Nanobody substitutions against a cyanobacterial YcfA family protein

An aspartate on a helix was the only acidic residue at the binding site of this YcfA family protein from Cyanophyceae, and the neighbouring strands were rich in basic and hydroxyl-bearing side chains. All structures and binding outcomes here were computed, with no experiment behind them.

Target sequence: MSKLKKLIKQFLNRPPEVKFEDLRLLLEAFGFEEKRSKGSHHSFRDSQGRTVTVPKKGGQKVKGVYVQQIIDLLNLEEWSDEDTESEEETD

Starting nanobody: QVQLVESGGGSVQAGGSLRLSCAASGVISSIYNMGWFRQAPGKQREFVAAIDLIIGDLYYADSVKGRFTITRDNAKNTMYLQMDSLKPEDTAVYYCNAQSWSPSSGYSDYWGQGTQVTVSS

Backbone model:
């Protein structure tokens, strides 16, 4: 299972919090870049104008409400097994 | 659903000023970010400025820092872009953008129709 698939499954489990690093890696895999941070808040943007800003709390964690926001922003539920994995069909 | 209506575009000489407005209406309680983008002929749309509506932080593209000021009137649900010291390179169609999210409605990305800004040398 790819690192991306593991991250997506982690988020789809809707944990009450996630590591900021895991959230950053997921967003980066979907083409977002961290553009600015101010205080505890980190803003991410992609090339198509989508954005999300998340607060990182002490201990390098992000609250679960932002997990749900990321699921919706990235449409992760539609990325499931119904998203064809070309790698599995093309050796 | 959200409607965004821009106004305030026009033509000015280099060094001049314009003030753009973007009025938001409809189901606006879920909007968490508003901003301005611009697109010049033959170029990709680029970020100009934004307000994070949750924490109040402001963001500017490097090309406009010190010349443009974004503000918001919460009571009127209107965002403004004050553009000073305009250059011919600022010539573009300027778009208002709003992003919304709630647990019940999910994510939505709204764009205005655009307003033309033309800066002559």
């Amino acid at each position: 299972m790819s690192k991306l698939k593991k991250l997506i499954k982690q988020f789809l489990n809707r944990p009450p919090e996630v590591k900021f690093e895991d959230l950053r890696l997921l967003l980066e895999a979907f083409g977002f870049e961290e553009k600015r941070s101010k205080g505890s808040h980190h803003s991410f943007r992609d090339s198509q104008g989508r954005t999300v800003t998340v607060p990182k709390k002490g201990g390098q964690k992000v609250k679960g409400v932002y997990v749900q926001q990321i699921i919706d922003l990235l449409n992760l539920e539609e990325w499931s097994d119904e998203d064809t994995e070309s790698e599995e069909e093309t050796d | 659903q959200v409607q965004l209506v821009e106004s305030g575009g026009g033509s000015v000489q280099a060094g001049g000023s314009l003030r753009l407005s973007c009025a938001a209406s409809g189901v606006i309680s879920s909007i968490y970010n508003m901003g301005w983008f611009r697109q010049a002929p033959g170029k990709q749309r680029e970020f100009v400025a934004a307000i994070d509506l949750i924490i109040g932080d402001l963001y500017y593209a490097d090309s406009v820092k010190g010349r443009f000021t974004i503000t918001r009137d919460n009571a009127k649900n209107t965002m403004y872009l004050q553009m000073d010291s305009l250059k011919p390179e600022d010539t573009a169609v300027y778009y208002c953008n709003a992003q919304s999210w709630s647990p019940s409605s999910g994510y939505s990305d709204y764009w205005g129709q655009g307003t033309q800004v033309t800066v002559s040398s």

Numbering runs sequentially along each chain, not by an antibody scheme. Residues belong to the nanobody unless marked as the target's.

Round 1. I54G/I55E changed two CDR2 isoleucines: Ile54 had no steady contact, and Ile55 rested against target His41. The variant underperformed badly in silico and could not be placed reliably on the target. Lost hydrophobic contact or a loop loosened by glycine may have been responsible.

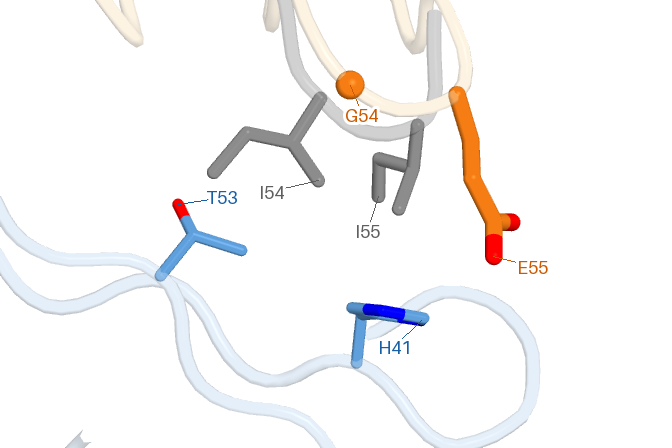
I54G/I55E overlaid on the incumbent's pose near target His41 and Thr53, with old side chains gray, new ones orange and target residues blue. Dashes in these pictures mark polar contacts in a single prediction; only those that persist from model to model count as bonds in the text.

Round 2. D52N/D57P replaced Asp52, which hydrogen-bonded to target Thr53, and Asp57, which grazed target Lys38. The pair was predicted to be damaging. No dependable complex emerged, perhaps because CDR2 lost two negative charges beside a basic surface, or because proline distorted it.

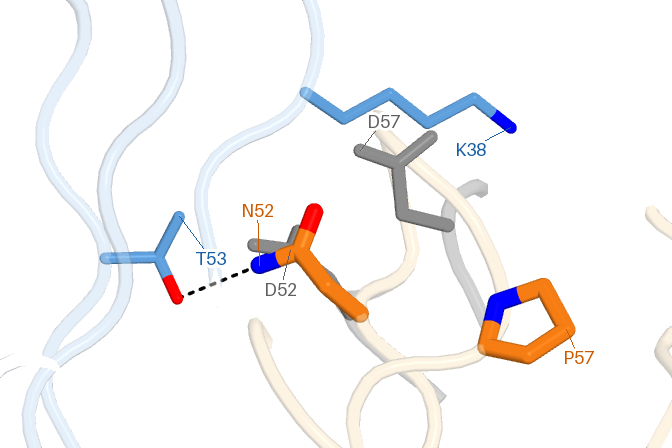
D52N/D57P beside target Lys38 and Thr53.

Round 3. N33H/W101Y altered CDR1 Asn33, which touched target Thr51, and CDR3 Trp101, which covered target Val65, Gln68, Gln69 and Asp72 and hydrogen-bonded to the last. Predicted binding was much weaker, and the orientation uncertain. Tyrosine may have been too small for that stretch of helix, or histidine too bulky for the strand.

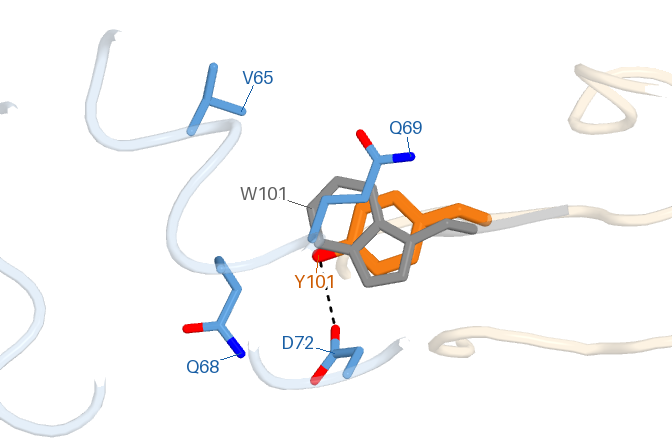
W101Y with target Val65, Gln68, Gln69 and Asp72.

Round 4. Y32N/Y59W exchanged CDR1 Tyr32, hydrogen-bonded to the backbone of target Thr51, and CDR2 Tyr59, which lay against target Arg36. This design underperformed in silico, with no clear binding mode. Asparagine possibly lacked the reach for that bond, and tryptophan may have crowded the strands.

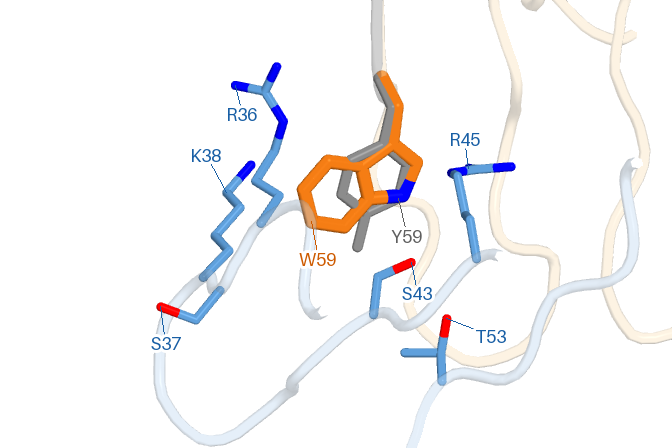
Y59W overlaid on the incumbent's pose, with target Arg36, Lys38, Ser43 and Arg45 among the residues drawn.

Round 5. G106S/Y107A fell in CDR3, where Gly106 brushed target Asp72 and Tyr107 leaned on target Asp72 and Leu73. The substitutions were predicted to be highly damaging. The complex was unresolved, plausibly because alanine could not replace a ring against the helix, though serine might also have strained the loop.

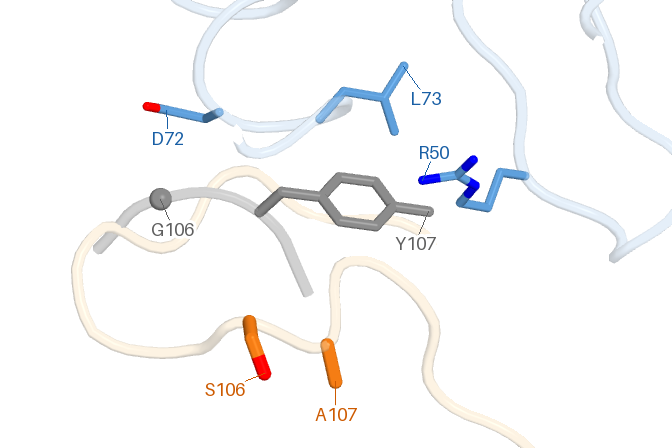
G106S/Y107A superimposed on the incumbent's pose near target Arg50, Asp72 and Leu73.

Round 6. Y32I/N33S replaced both CDR1 residues that met target Thr51. The nanobody was predicted to bind far more weakly and found no convincing position. Isoleucine has no side-chain hydrogen-bonding group and serine is shorter than asparagine, so either could have loosened the hold on this strand.

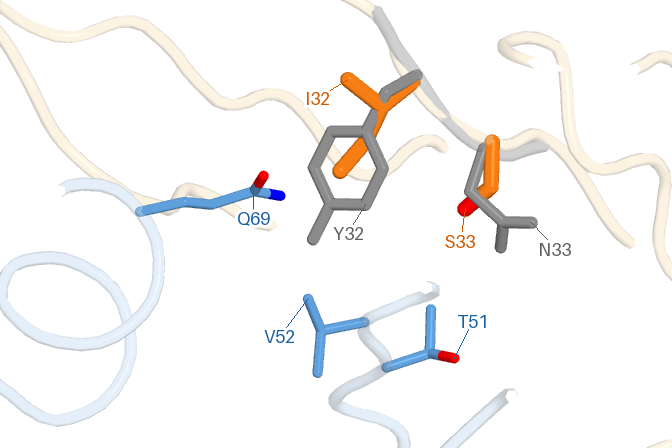
Y32I/N33S overlaid on the incumbent's pose beside target Thr51, Val52 and Gln69.

Round 7. Y32W/Y107F swapped in other aromatics for Tyr32, at the backbone of target Thr51, and Tyr107, at target Asp72 and Leu73. In silico, it underperformed the incumbent. Its contacts were undetermined, but the result suggested that at least one site needed tyrosine's particular shape or hydroxyl.

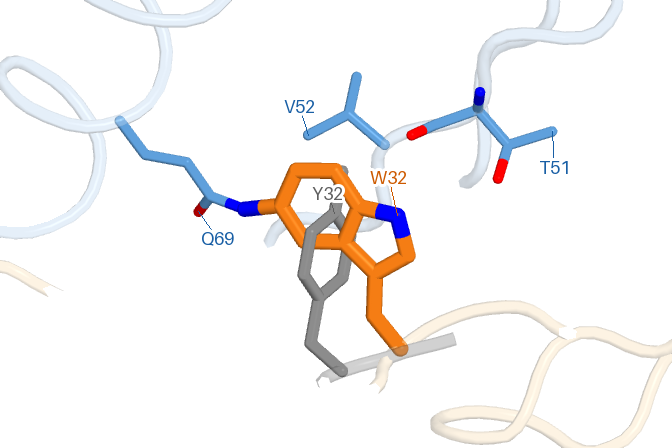
Y32W with target Thr51, Val52 and Gln69.

Round 8. Y32D/Y107M put an acid at the same strand contact and a flexible thioether at the same helix contact. Weaker binding was predicted, without a trustworthy arrangement. Aspartate may have been too short, and methionine a poor stand-in for a flat ring.

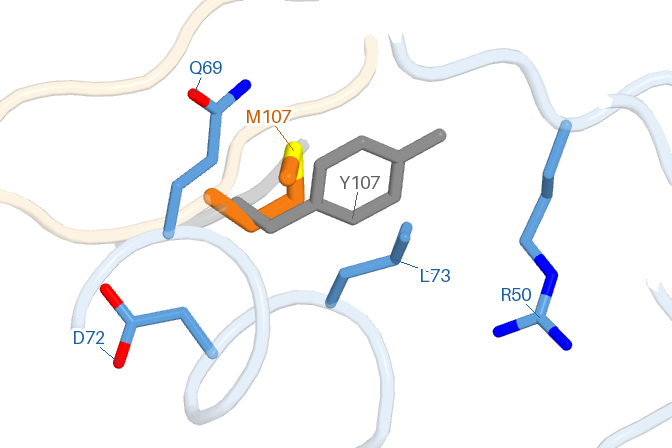
Y107M with target Arg50, Gln69, Asp72 and Leu73.

Round 9. Y59L/W101Y changed Tyr59, against target Arg36, and Trp101, on the target helix. The combination was predicted to be severely damaging and gave no reliable structure. Sharing W101Y with round 3 cast suspicion on that substitution, although neither round isolated it.

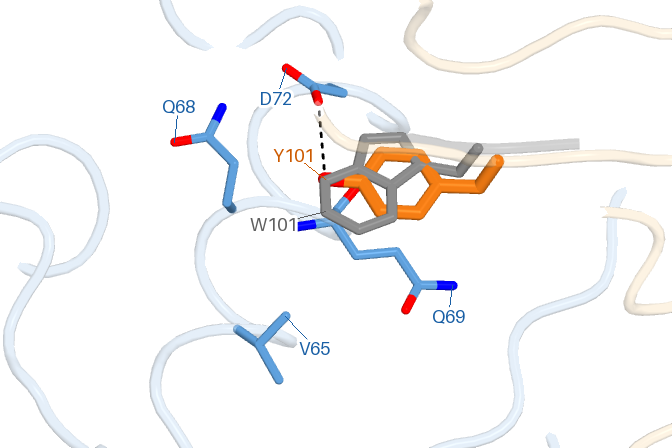
W101Y shown beside target Val65, Gln68, Gln69 and Asp72.

Round 10. I28T/G56D involved CDR1 Ile28 and CDR2 Gly56, neither in steady contact with the target. The variant outperformed the starting design by a wide margin in silico and became the incumbent. Thr28 still had no steady partner, while Asp56 only skimmed target Lys38. Nearby, Ile54 now met target Thr53 and Ile55 also reached target Lys38. Extra negative charge near the basic strands may have helped, but the new residues' own contacts did not explain so large a gain.

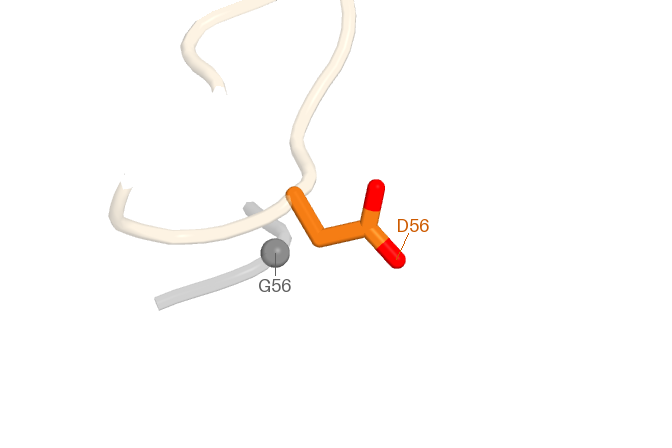
G56D, with no target residue close enough to be drawn.

Round 11. I55E/S108N replaced Ile55, against target Lys38 and His41, and CDR3 Ser108, which lacked a steady contact. Binding was predicted to be much weaker than the incumbent's, and the placement was ambiguous. Together with round 1, this suggested that position 55 needed nonpolar packing more than a complementary charge.

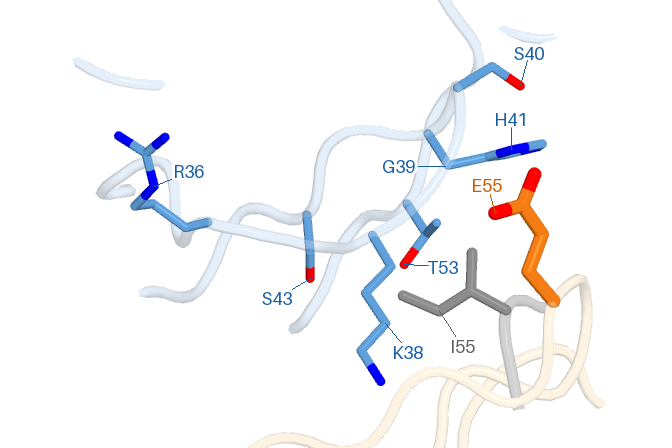
I55E among target residues including Arg36, Lys38, His41 and Thr53.

Round 12. I55V/Y107D shortened Ile55 at target Lys38 and His41 and replaced Tyr107 at target Asp72 and Leu73. It underperformed heavily in silico, leaving no credible complex. A carboxylate near target Asp72 would probably be repelled, so the cost of valine itself remained unknown.

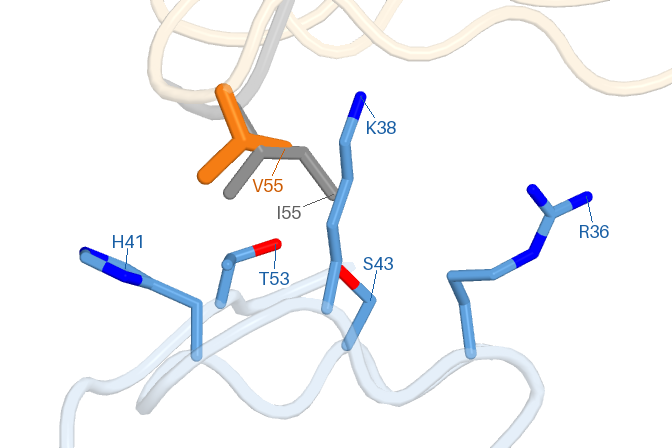
I55V overlaid on the incumbent's pose near target Arg36, Lys38, His41, Ser43 and Thr53.

Round 13. I54T/Y107D made Ile54, which touched target Thr53, more polar and again put aspartate at Tyr107's helix contact. The pair was predicted to be very damaging. No binding mode stood out; the lost ring and charge repulsion were again plausible causes, though threonine could have contributed.

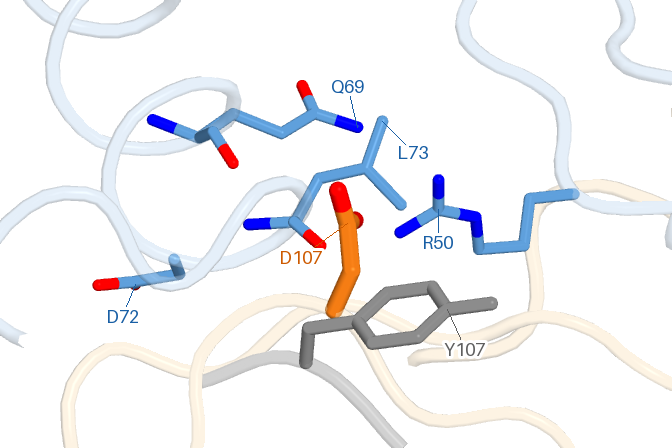
Y107D superimposed on the incumbent's pose beside target Arg50, Gln69, Asp72 and Leu73.

Round 14. I54V/D109G trimmed Ile54, at target Thr53, and removed the side chain of CDR3 Asp109, which had no steady partner. The design was predicted to bind more tightly, and both substitutions were carried forward. Val54 kept the contact with target Thr53, and Gly109 gained no steady one. A snugger CDR2 or a more relaxed CDR3 was possible, but these contacts did not account for the improvement.

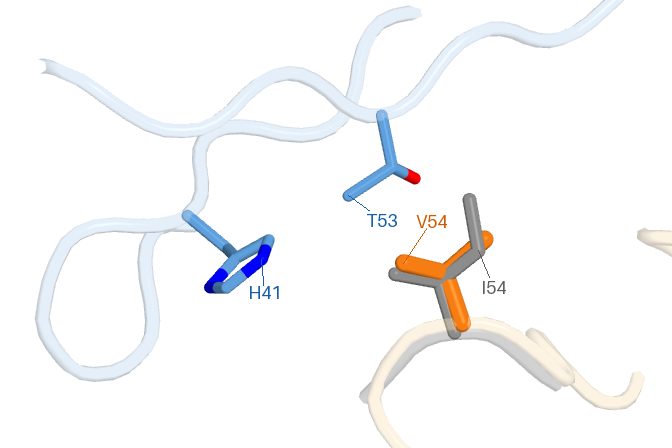
I54V beside target His41 and Thr53.

Round 15. I55Q/Y59Q replaced Ile55, by then against target Lys38, His41 and Thr53, and Tyr59, which touched target Arg36 and hydrogen-bonded to target Ser43. The variant greatly underperformed the incumbent in silico and could not be positioned with confidence. Flexible, polar glutamine probably failed to reproduce the packing at one or both positions.

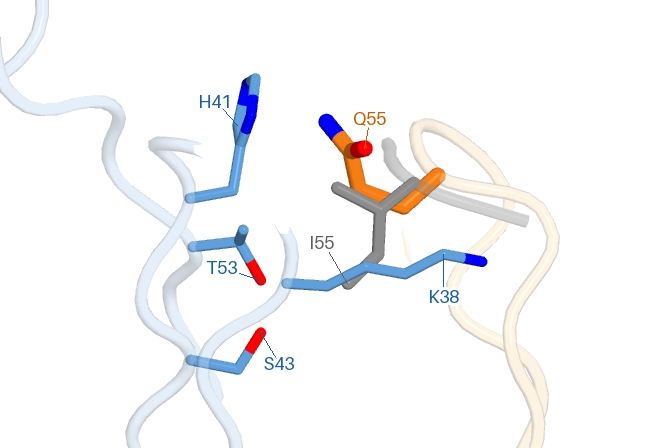
I55Q overlaid on the incumbent's pose with target Lys38, His41, Ser43 and Thr53.

Round 16. D56E/W101F lengthened Asp56, at the fringe of target Lys38, and shrank Trp101, which spanned the target helix from Val65 to Asp72. Far weaker binding was predicted. Glu56 still grazed target Lys38, whereas Phe101 kept only target Gln68 and Gln69, losing target Val65 and Asp72 along with the hydrogen bond. Losing the indole's breadth and NH donor was the likelier cause, although it was not isolated.

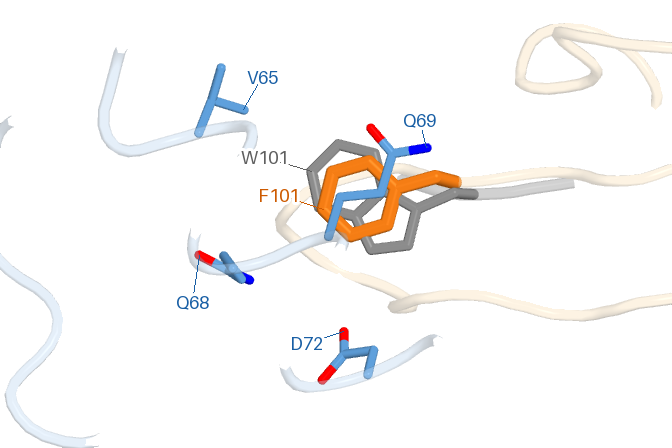
W101F with target Val65, Gln68, Gln69 and Asp72.

The best design came from round 14. It carried I28T/I54V/G56D/D109G, far outperformed the start in silico and had a confidently modelled interface.

Final nanobody: QVQLVESGGGSVQAGGSLRLSCAASGVTSSIYNMGWFRQAPGKQREFVAAIDLVIDDLYYADSVKGRFTITRDNAKNTMYLQMDSLKPEDTAVYYCNAQSWSPSSGYSGYWGQGTQVTVSS

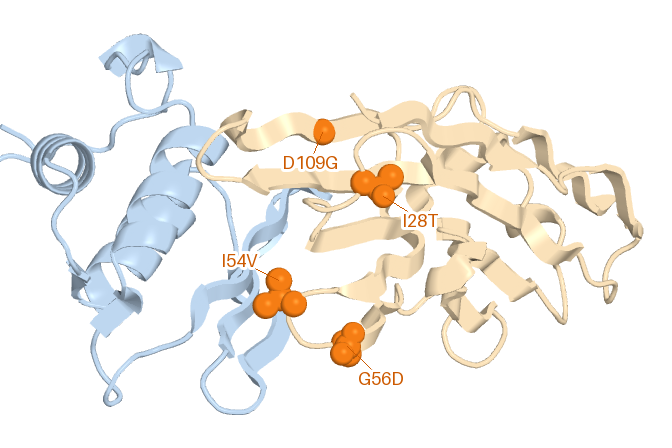
The final complex, with the target pale blue, the nanobody pale orange and side chains differing from the start as orange spheres.

At the target helix, the predictions favored large aromatics: Trp101 to cover the surface and hydrogen-bond to target Asp72, and Tyr107 against target Asp72 and Leu73. On the strands, they favored keeping Tyr32 and Asn33 at target Thr51, Asp52 bonding to target Ser43 and Thr53, and Tyr59 at target Arg36 and Ser43. Gln99 bonded to the backbone of target Gly49 and Thr51, and framework Phe37 and Phe47 added packing, but none of these three was varied.

In CDR2, the favored pattern was branched hydrophobic side chains at 54 and 55, followed by acids: Asp56 near target Lys38, and Asp57 in a salt bridge with target Arg36. The predictions argued against polar residues at 55, smaller rings at 101, and replacing the tyrosines at 32, 59 or 107, particularly with alanine or aspartate at 107. Because every substitution came in a pair, each single-position preference remained an inference.